Student: The target is a DoxX-like protein from Mycobacteriales, possibly just one domain of it.

Target sequence: MRTKTIGRRRRDRTDRPQQRPVVIKQRTPDSVRARAFGLGLAGTGAAHFTAPRAFDPLTARAFPRATRRWTYRNGLTELVLGLAITFRRSRPIGSIGFIAYLAFLGTRLARPA

Starting minibinder: DAEKELTEEMVAFLKSLGPKAKTALKNASKSGNPDDIIDVAVSIGINGFFHFFDYLFKKEKLKR

Tutor: Every structure here is computed, and every effect comes from a model's assessment of the interface rather than from measurement.

Student: What happens when the binder's Leu14 goes to Glu and Leu25 to Met?

Tutor: Predicted binding is sharply reduced, and the variant cannot be placed reliably. Both leucines belong to the first helix, with Leu14 against the target's Leu109 and Leu25 against its Ile99. Met remains nonpolar, so a charge on a greasy surface makes Glu the likelier culprit. The starting design remains our template, the best so far.

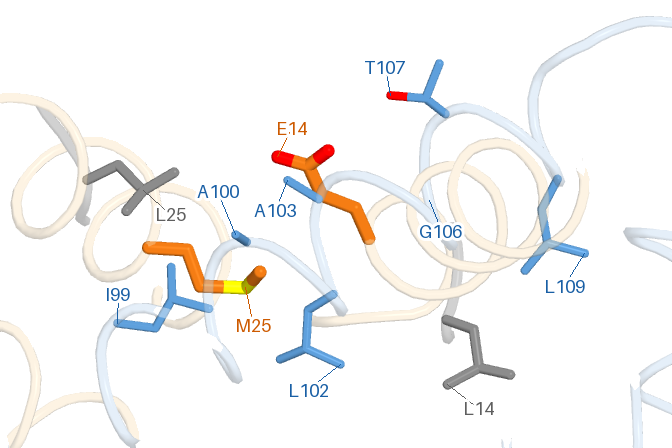
Leu14 to Glu and Leu25 to Met are overlaid on the template's pose near target Leu109 and Ile99, with old side chains gray, new ones orange and target residues blue. Here and below, any dashes link polar atoms that lie close in one sampled model; the text follows the consensus of the predictions, so the two can differ.

Student: What about Val11 to Asp, Gly18 to Trp and Asp39 to Gln?

Tutor: This variant underperforms badly in silico, with no dependable pose. In the template, Val11 rests on the target's Arg61 and Leu109, Gly18 skims its Leu102, Ala103 and Gly106, and Asp39 grazes its Arg33. Asp may spoil nonpolar packing, and Trp may not fit where glycine does.

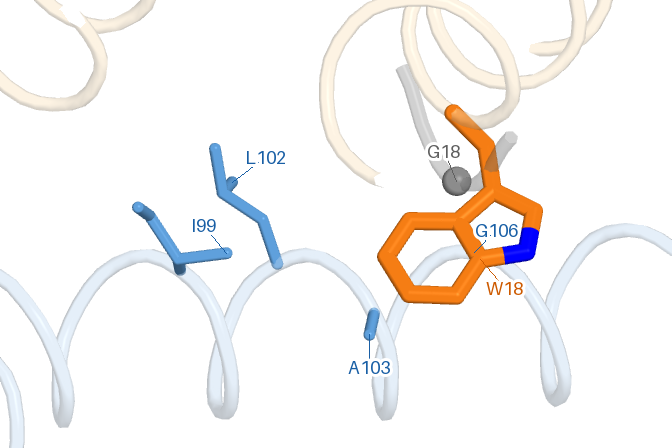
Gly18 to Trp is shown with target Leu102, Ala103 and Gly106.

Student: And Glu8 to Asp with Phe49 to Leu?

Tutor: That is expected to be a stronger binder. The shorter Asp8 keeps the salt bridge to the target's Arg61. On the second helix, Leu49 still meets target Phe37 and Gly40 but gives up Leu41. Elsewhere, binder Ile37 gains target Ser95, binder Phe52 gains target Thr44, and binder Lys15 no longer sits close to the like-charged Arg61. The helices may settle more comfortably, though neither substitution can take sole credit. Both enter the template.

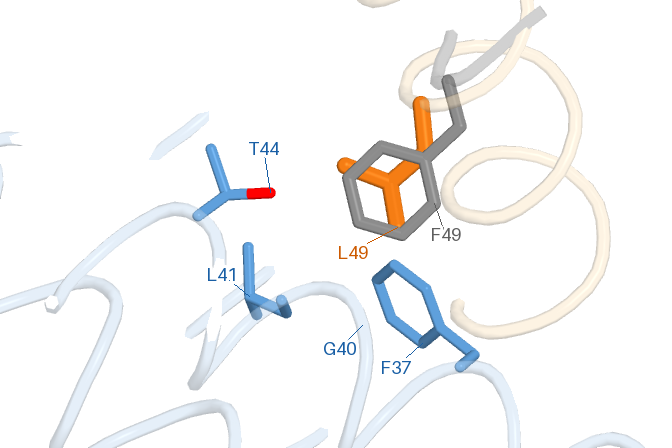
Phe49 to Leu is shown with target Phe37, Gly40, Leu41 and Thr44.

Student: How do Ala21 to Asp, Ala41 to Lys and Lys59 to Ala fare?

Tutor: They greatly reduce predicted binding and leave the pose uncertain. Ala21 normally nestles against the target's Ile99, Leu102 and Ala103, and Ala41 against its Ser95 and Ile99. Burying charges there would probably be costly. Ala59 also cannot make the side-chain hydrogen bond that Lys59 offers the backbone of target Ala54.

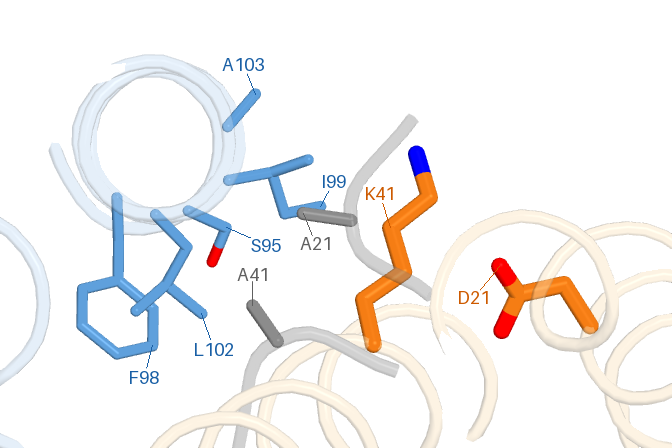
Ala41 to Lys and Ala21 to Asp appear with target Ser95, Ile99, Leu102 and Ala103.

Student: Suppose Leu25 goes to Ile, Leu49 to Lys and Leu56 to Ala.

Tutor: We expect a much weaker binder. Ile25 still touches the target's Ile99, but Lys49 loses its Phe37, keeping only Gly40, and Ala56 loses a faint contact with its Ala54. Binder Lys22 also drops a hydrogen bond to target Thr107. A charge beside Phe37's aromatic ring is a plausible cause.

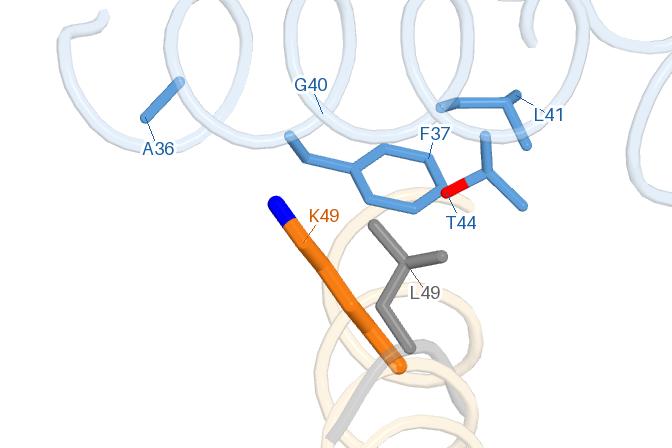
Leu49 to Lys is drawn with target Phe37, Gly40 and Leu41.

Student: What comes of Thr7 to Ile, Phe52 to Leu and Leu56 to Phe?

Tutor: Predicted binding is improved. Thr7 only brushes the target, whereas Ile7 lies against its Pro57 and Arg61. Phe56 likewise turns a glancing contact into packing on target Ala54 and Phe55. Leu52, however, only skims target Thr44, Phe55 and Leu58, which Phe52 engages fully, and binder Lys59 loses its hydrogen bond. The new nonpolar contacts presumably outweigh those losses. All three substitutions join the template.

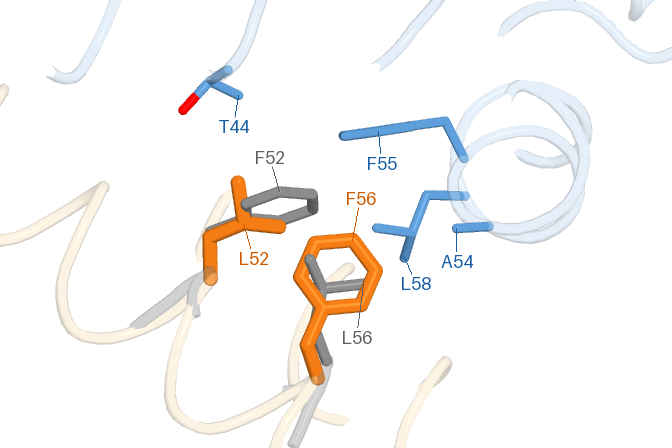
Phe52 to Leu and Leu56 to Phe appear with target Thr44, Ala54, Phe55 and Leu58.

Student: Does Leu14 to Ile with Pro34 to Lys make a difference?

Tutor: The pair underperforms in silico. Ile14 keeps the target's Leu109, and Lys34, early in the second helix, keeps its Pro92. The contacts don't explain the decline, although Ile branches closer to the backbone than Leu, and Lys lacks proline's rigidity.

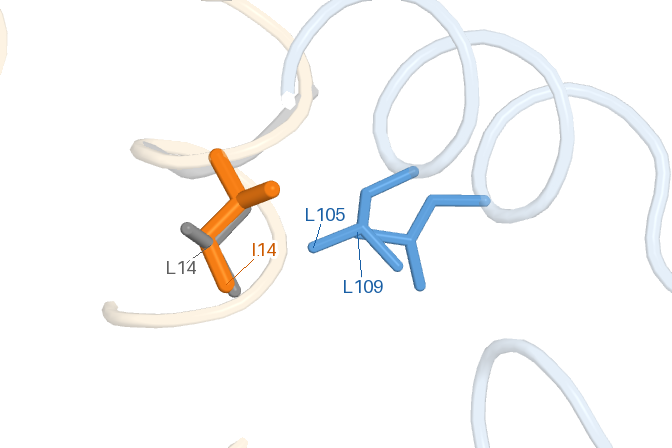
Leu14 to Ile is shown with target Leu105 and Leu109.

Student: And Leu14 to Met with Ala21 to Asp?

Tutor: Predicted binding falls steeply, and no trustworthy pose emerges. Met could plausibly cover the target's Leu109 as Leu14 does. Asp21 again brings a charge to the target's nonpolar Ile99, Leu102 and Ala103, making it the stronger suspect, though it is never tested alone.

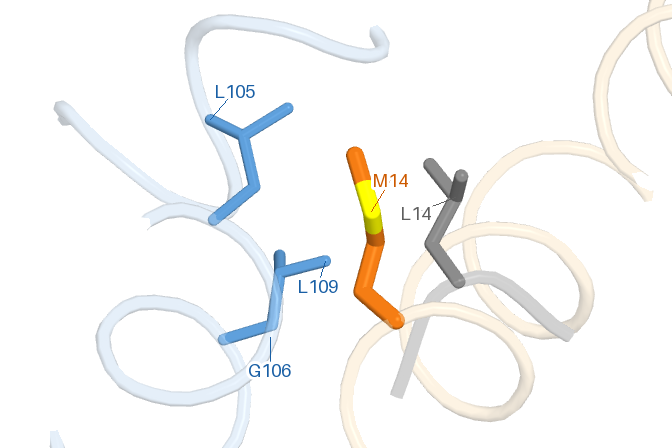
Leu14 to Met is overlaid on the template's pose beside target Leu105, Gly106 and Leu109.

Student: What about Lys4 to Glu, Leu14 to Ile and Lys22 to Ala?

Tutor: The result is expected to be a weaker binder. Glu4 turns a like-charge encounter with the target's Arg61 into a salt bridge, and Ile14 retains target Leu109. But Ala22 forfeits the hydrogen bond to target Thr107 and merely grazes Ala103. That loss or the shape of Ile14 may outweigh the new charge pair.

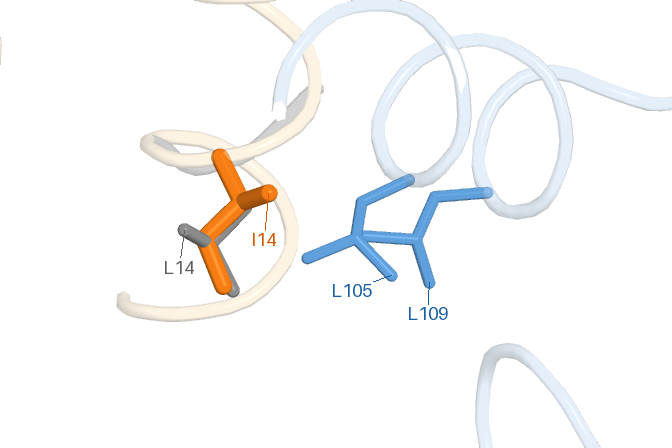
Leu14 to Ile appears beside target Leu105 and Leu109.

Student: How does Leu14 to Ile do alongside Ala21 to Gly and Lys59 to Met?

Tutor: Far worse than the template in silico, with no reliable placement. The other Ile14 variants keep their poses, and Lys59 has only marginal contact with the target here. That points toward Gly21, which removes the methyl group facing target Ile99, Leu102 and Ala103 and tends to destabilize helices.

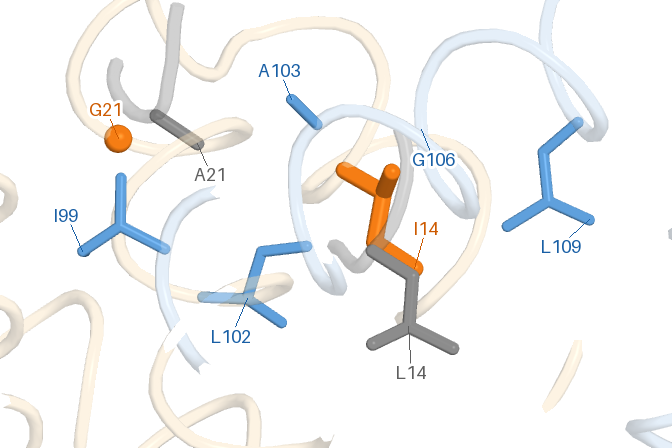
Ala21 to Gly and Leu14 to Ile are overlaid on the template's pose near target Ile99, Leu102, Ala103 and Leu109.

Student: What follows from Asp39 to Glu and Val42 to Thr?

Tutor: A large reduction in predicted binding. Glu39 trades proximity to the target's like-charged Asp30 for a salt bridge with its Arg33. Yet Thr42, while keeping target Arg33 and Ala34, loses Phe37. The hydrogen bonds from binder Lys22 to target Thr107 and binder Ser43 to target Arg33 also vanish. Thr resembles Val in shape, so its hydroxyl may be unwelcome here, or Glu39 may draw Arg33 out of position.

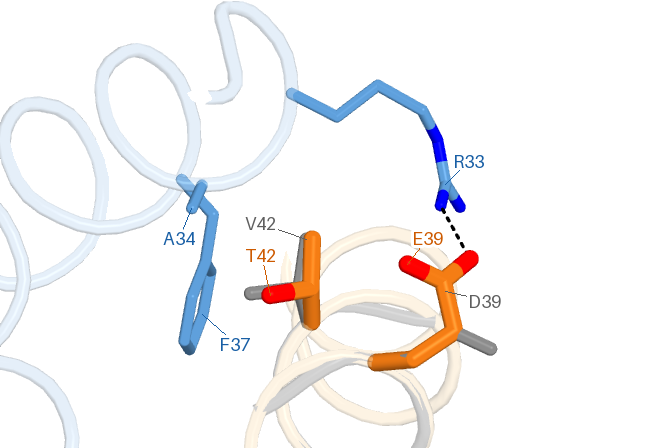
Val42 to Thr and Asp39 to Glu are shown with target Arg33, Ala34 and Phe37.

Student: And Leu14 to Val, Ala21 to Phe and Ala41 to Val?

Tutor: These are expected to give a far weaker binder. Val14 keeps the target's Leu109, and both Phe21 and Val41 reach its Phe98. However, position 21 loses target Ala103, while binder Leu17, Lys22 and Leu25 lose target Leu102, Thr107 and Ala100, respectively. The added bulk may prop the first helix away from the surface.

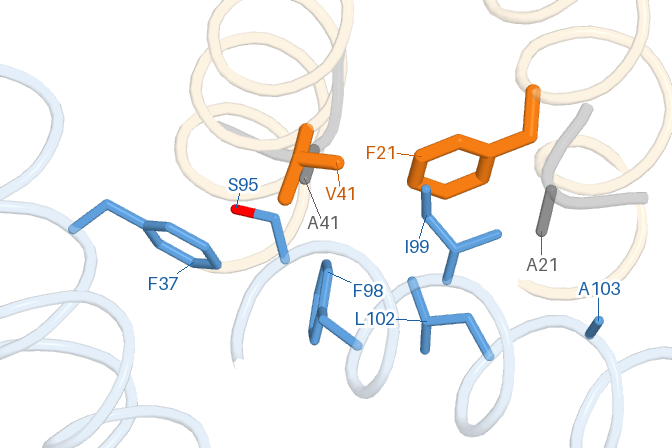
Ala41 to Val and Ala21 to Phe appear with target Phe98, Ile99, Leu102 and Ala103.

Student: What do Ala21 to Ser and Ile37 to Thr do?

Tutor: Predicted binding is essentially unchanged, so the template stays. Ser21 preserves alanine's contacts with the target's Ile99, Leu102 and Ala103, suggesting that small size matters more there than being strictly nonpolar. Thr37 only brushes target Ser95 and Ile96, where Ile37 packs, and binder Ala41 loses target Ile99, apparently at little net cost.

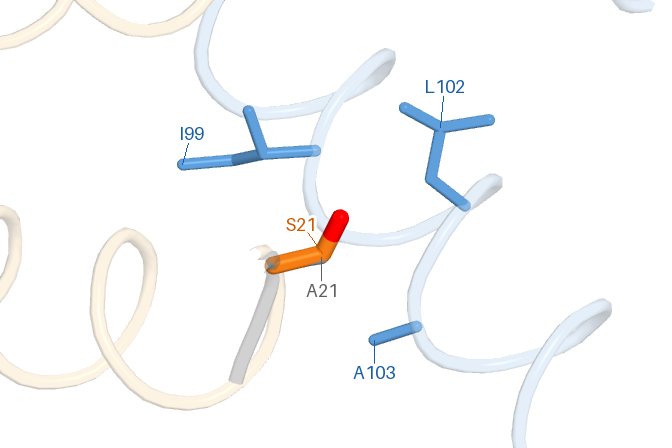
Ala21 to Ser is drawn with target Ile99, Leu102 and Ala103.

Student: Suppose Lys22 goes to Leu, Ser43 to Thr and Phe56 to Asp.

Tutor: The variant underperforms severely in silico, and its pose is unresolved. Leu22 cannot hydrogen-bond to the target's Thr107, and Asp56 replaces the ring resting on its Ala54 and Phe55 with a charge. Either could hurt. Thr43 at least retains a hydroxyl like the one Ser43 presents to target Arg33.

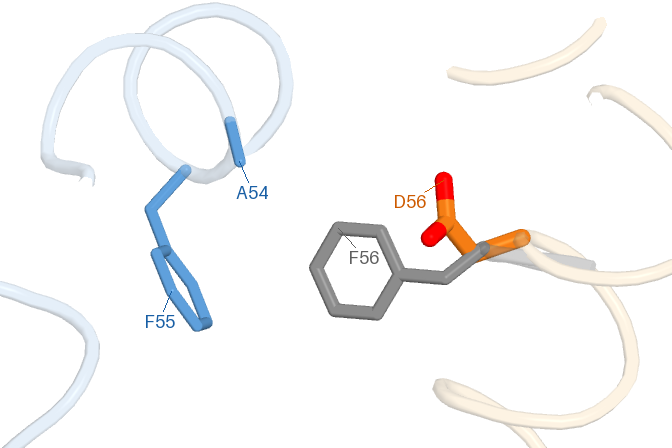
Phe56 to Asp is overlaid on the template's pose beside target Ala54 and Phe55.

Student: What about Lys22 to Thr with Phe56 to Tyr?

Tutor: Predicted binding is reduced. Tyr56 keeps the packing on the target's Ala54 and Phe55 and adds a hydrogen bond to the Ala54 backbone. Thr22, though, loses target Thr107 and just skims Ala103. This suggests that lysine's reach matters, although Tyr may carry its own cost.

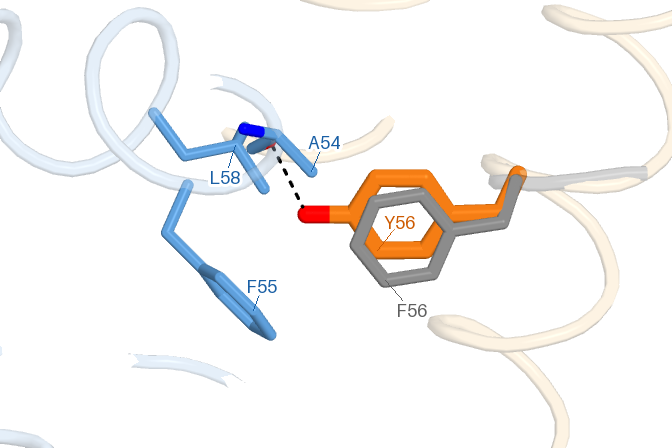
Phe56 to Tyr is shown with target Ala54, Phe55 and Leu58.

Student: And Asp8 to Glu, Leu25 to Phe and Ile46 to Pro?

Tutor: Expect a much weaker binder, with no credible pose. Glu8 pairs with the target's Arg61 in the starting design, so it is an unlikely cause. Phe25 may crowd target Ile99 and Ala100. Pro46 replaces a side chain lying on target Arg33 and Phe37, and probably distorts the second helix, since proline cannot donate a backbone hydrogen bond.

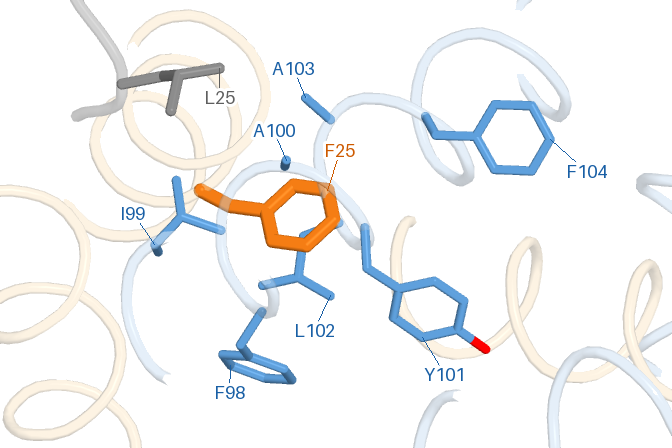
Leu25 to Phe is overlaid on the template's pose near target Ile99, Ala100 and Ala103.

Student: How do Asp8 to Asn, Ser43 to Asp and Leu49 to Phe compare?

Tutor: They underperform the template in silico. Asn8 exchanges the salt bridge to the target's Arg61 for a hydrogen bond, while Asp43 makes the opposite exchange at its Arg33. Phe49 keeps target Phe37 and Gly40 and regains Leu41. The contacts don't settle the cause, but the result fits the earlier gain with Asp8 and Leu49 together.

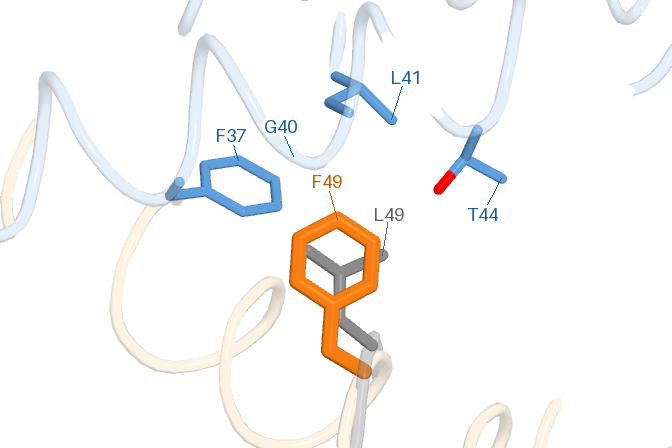
Leu49 to Phe appears with target Phe37, Gly40, Leu41 and Thr44.

Student: Which design is best overall?

Tutor: The template carrying Thr7 to Ile, Glu8 to Asp, Phe49 to Leu, Phe52 to Leu and Leu56 to Phe. It far outperforms the starting design in silico, and its interface is confidently predicted.

Final sequence: DAEKELIDEMVAFLKSLGPKAKTALKNASKSGNPDDIIDVAVSIGINGLFHLFDYFFKKEKLKR

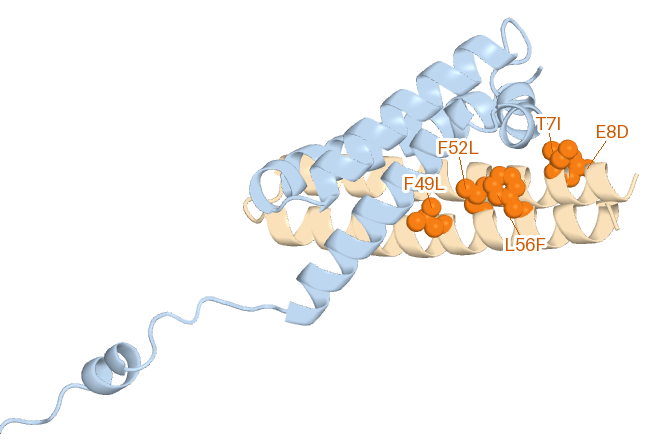
The whole final complex has the target in pale blue, the binder in pale orange and side chains that differ from the start as orange spheres.

Student: So what does this target want from a binder?

Tutor: The predictions favor two helices presenting closely fitted, mostly nonpolar faces, though the substitutions come in groups, so individual preferences are inferences. On the binder's first helix, they favor Ile7 against the target's Pro57 and Arg61, Leu14 against its Leu109, and Leu25 against its Ile99 and Ala100. Positions 21 and 41 flank target Ile99 and seem to need small side chains: Ala at both, or Ser at 21.

On the second helix, binder Val42, Ile46 and Leu49 cover target Phe37, and Phe56 rests on target Ala54 and Phe55. The favored polar links run from binder Asp8, Lys22 and Ser43 to target Arg61, Thr107 and Arg33, respectively.

The predictions argue against charges on the nonpolar faces, bulk at binder positions 18, 21 and 41, glycine at 21 and proline at 46. They also give no support to trading existing packing or the Lys22 hydrogen bond for an extra salt bridge.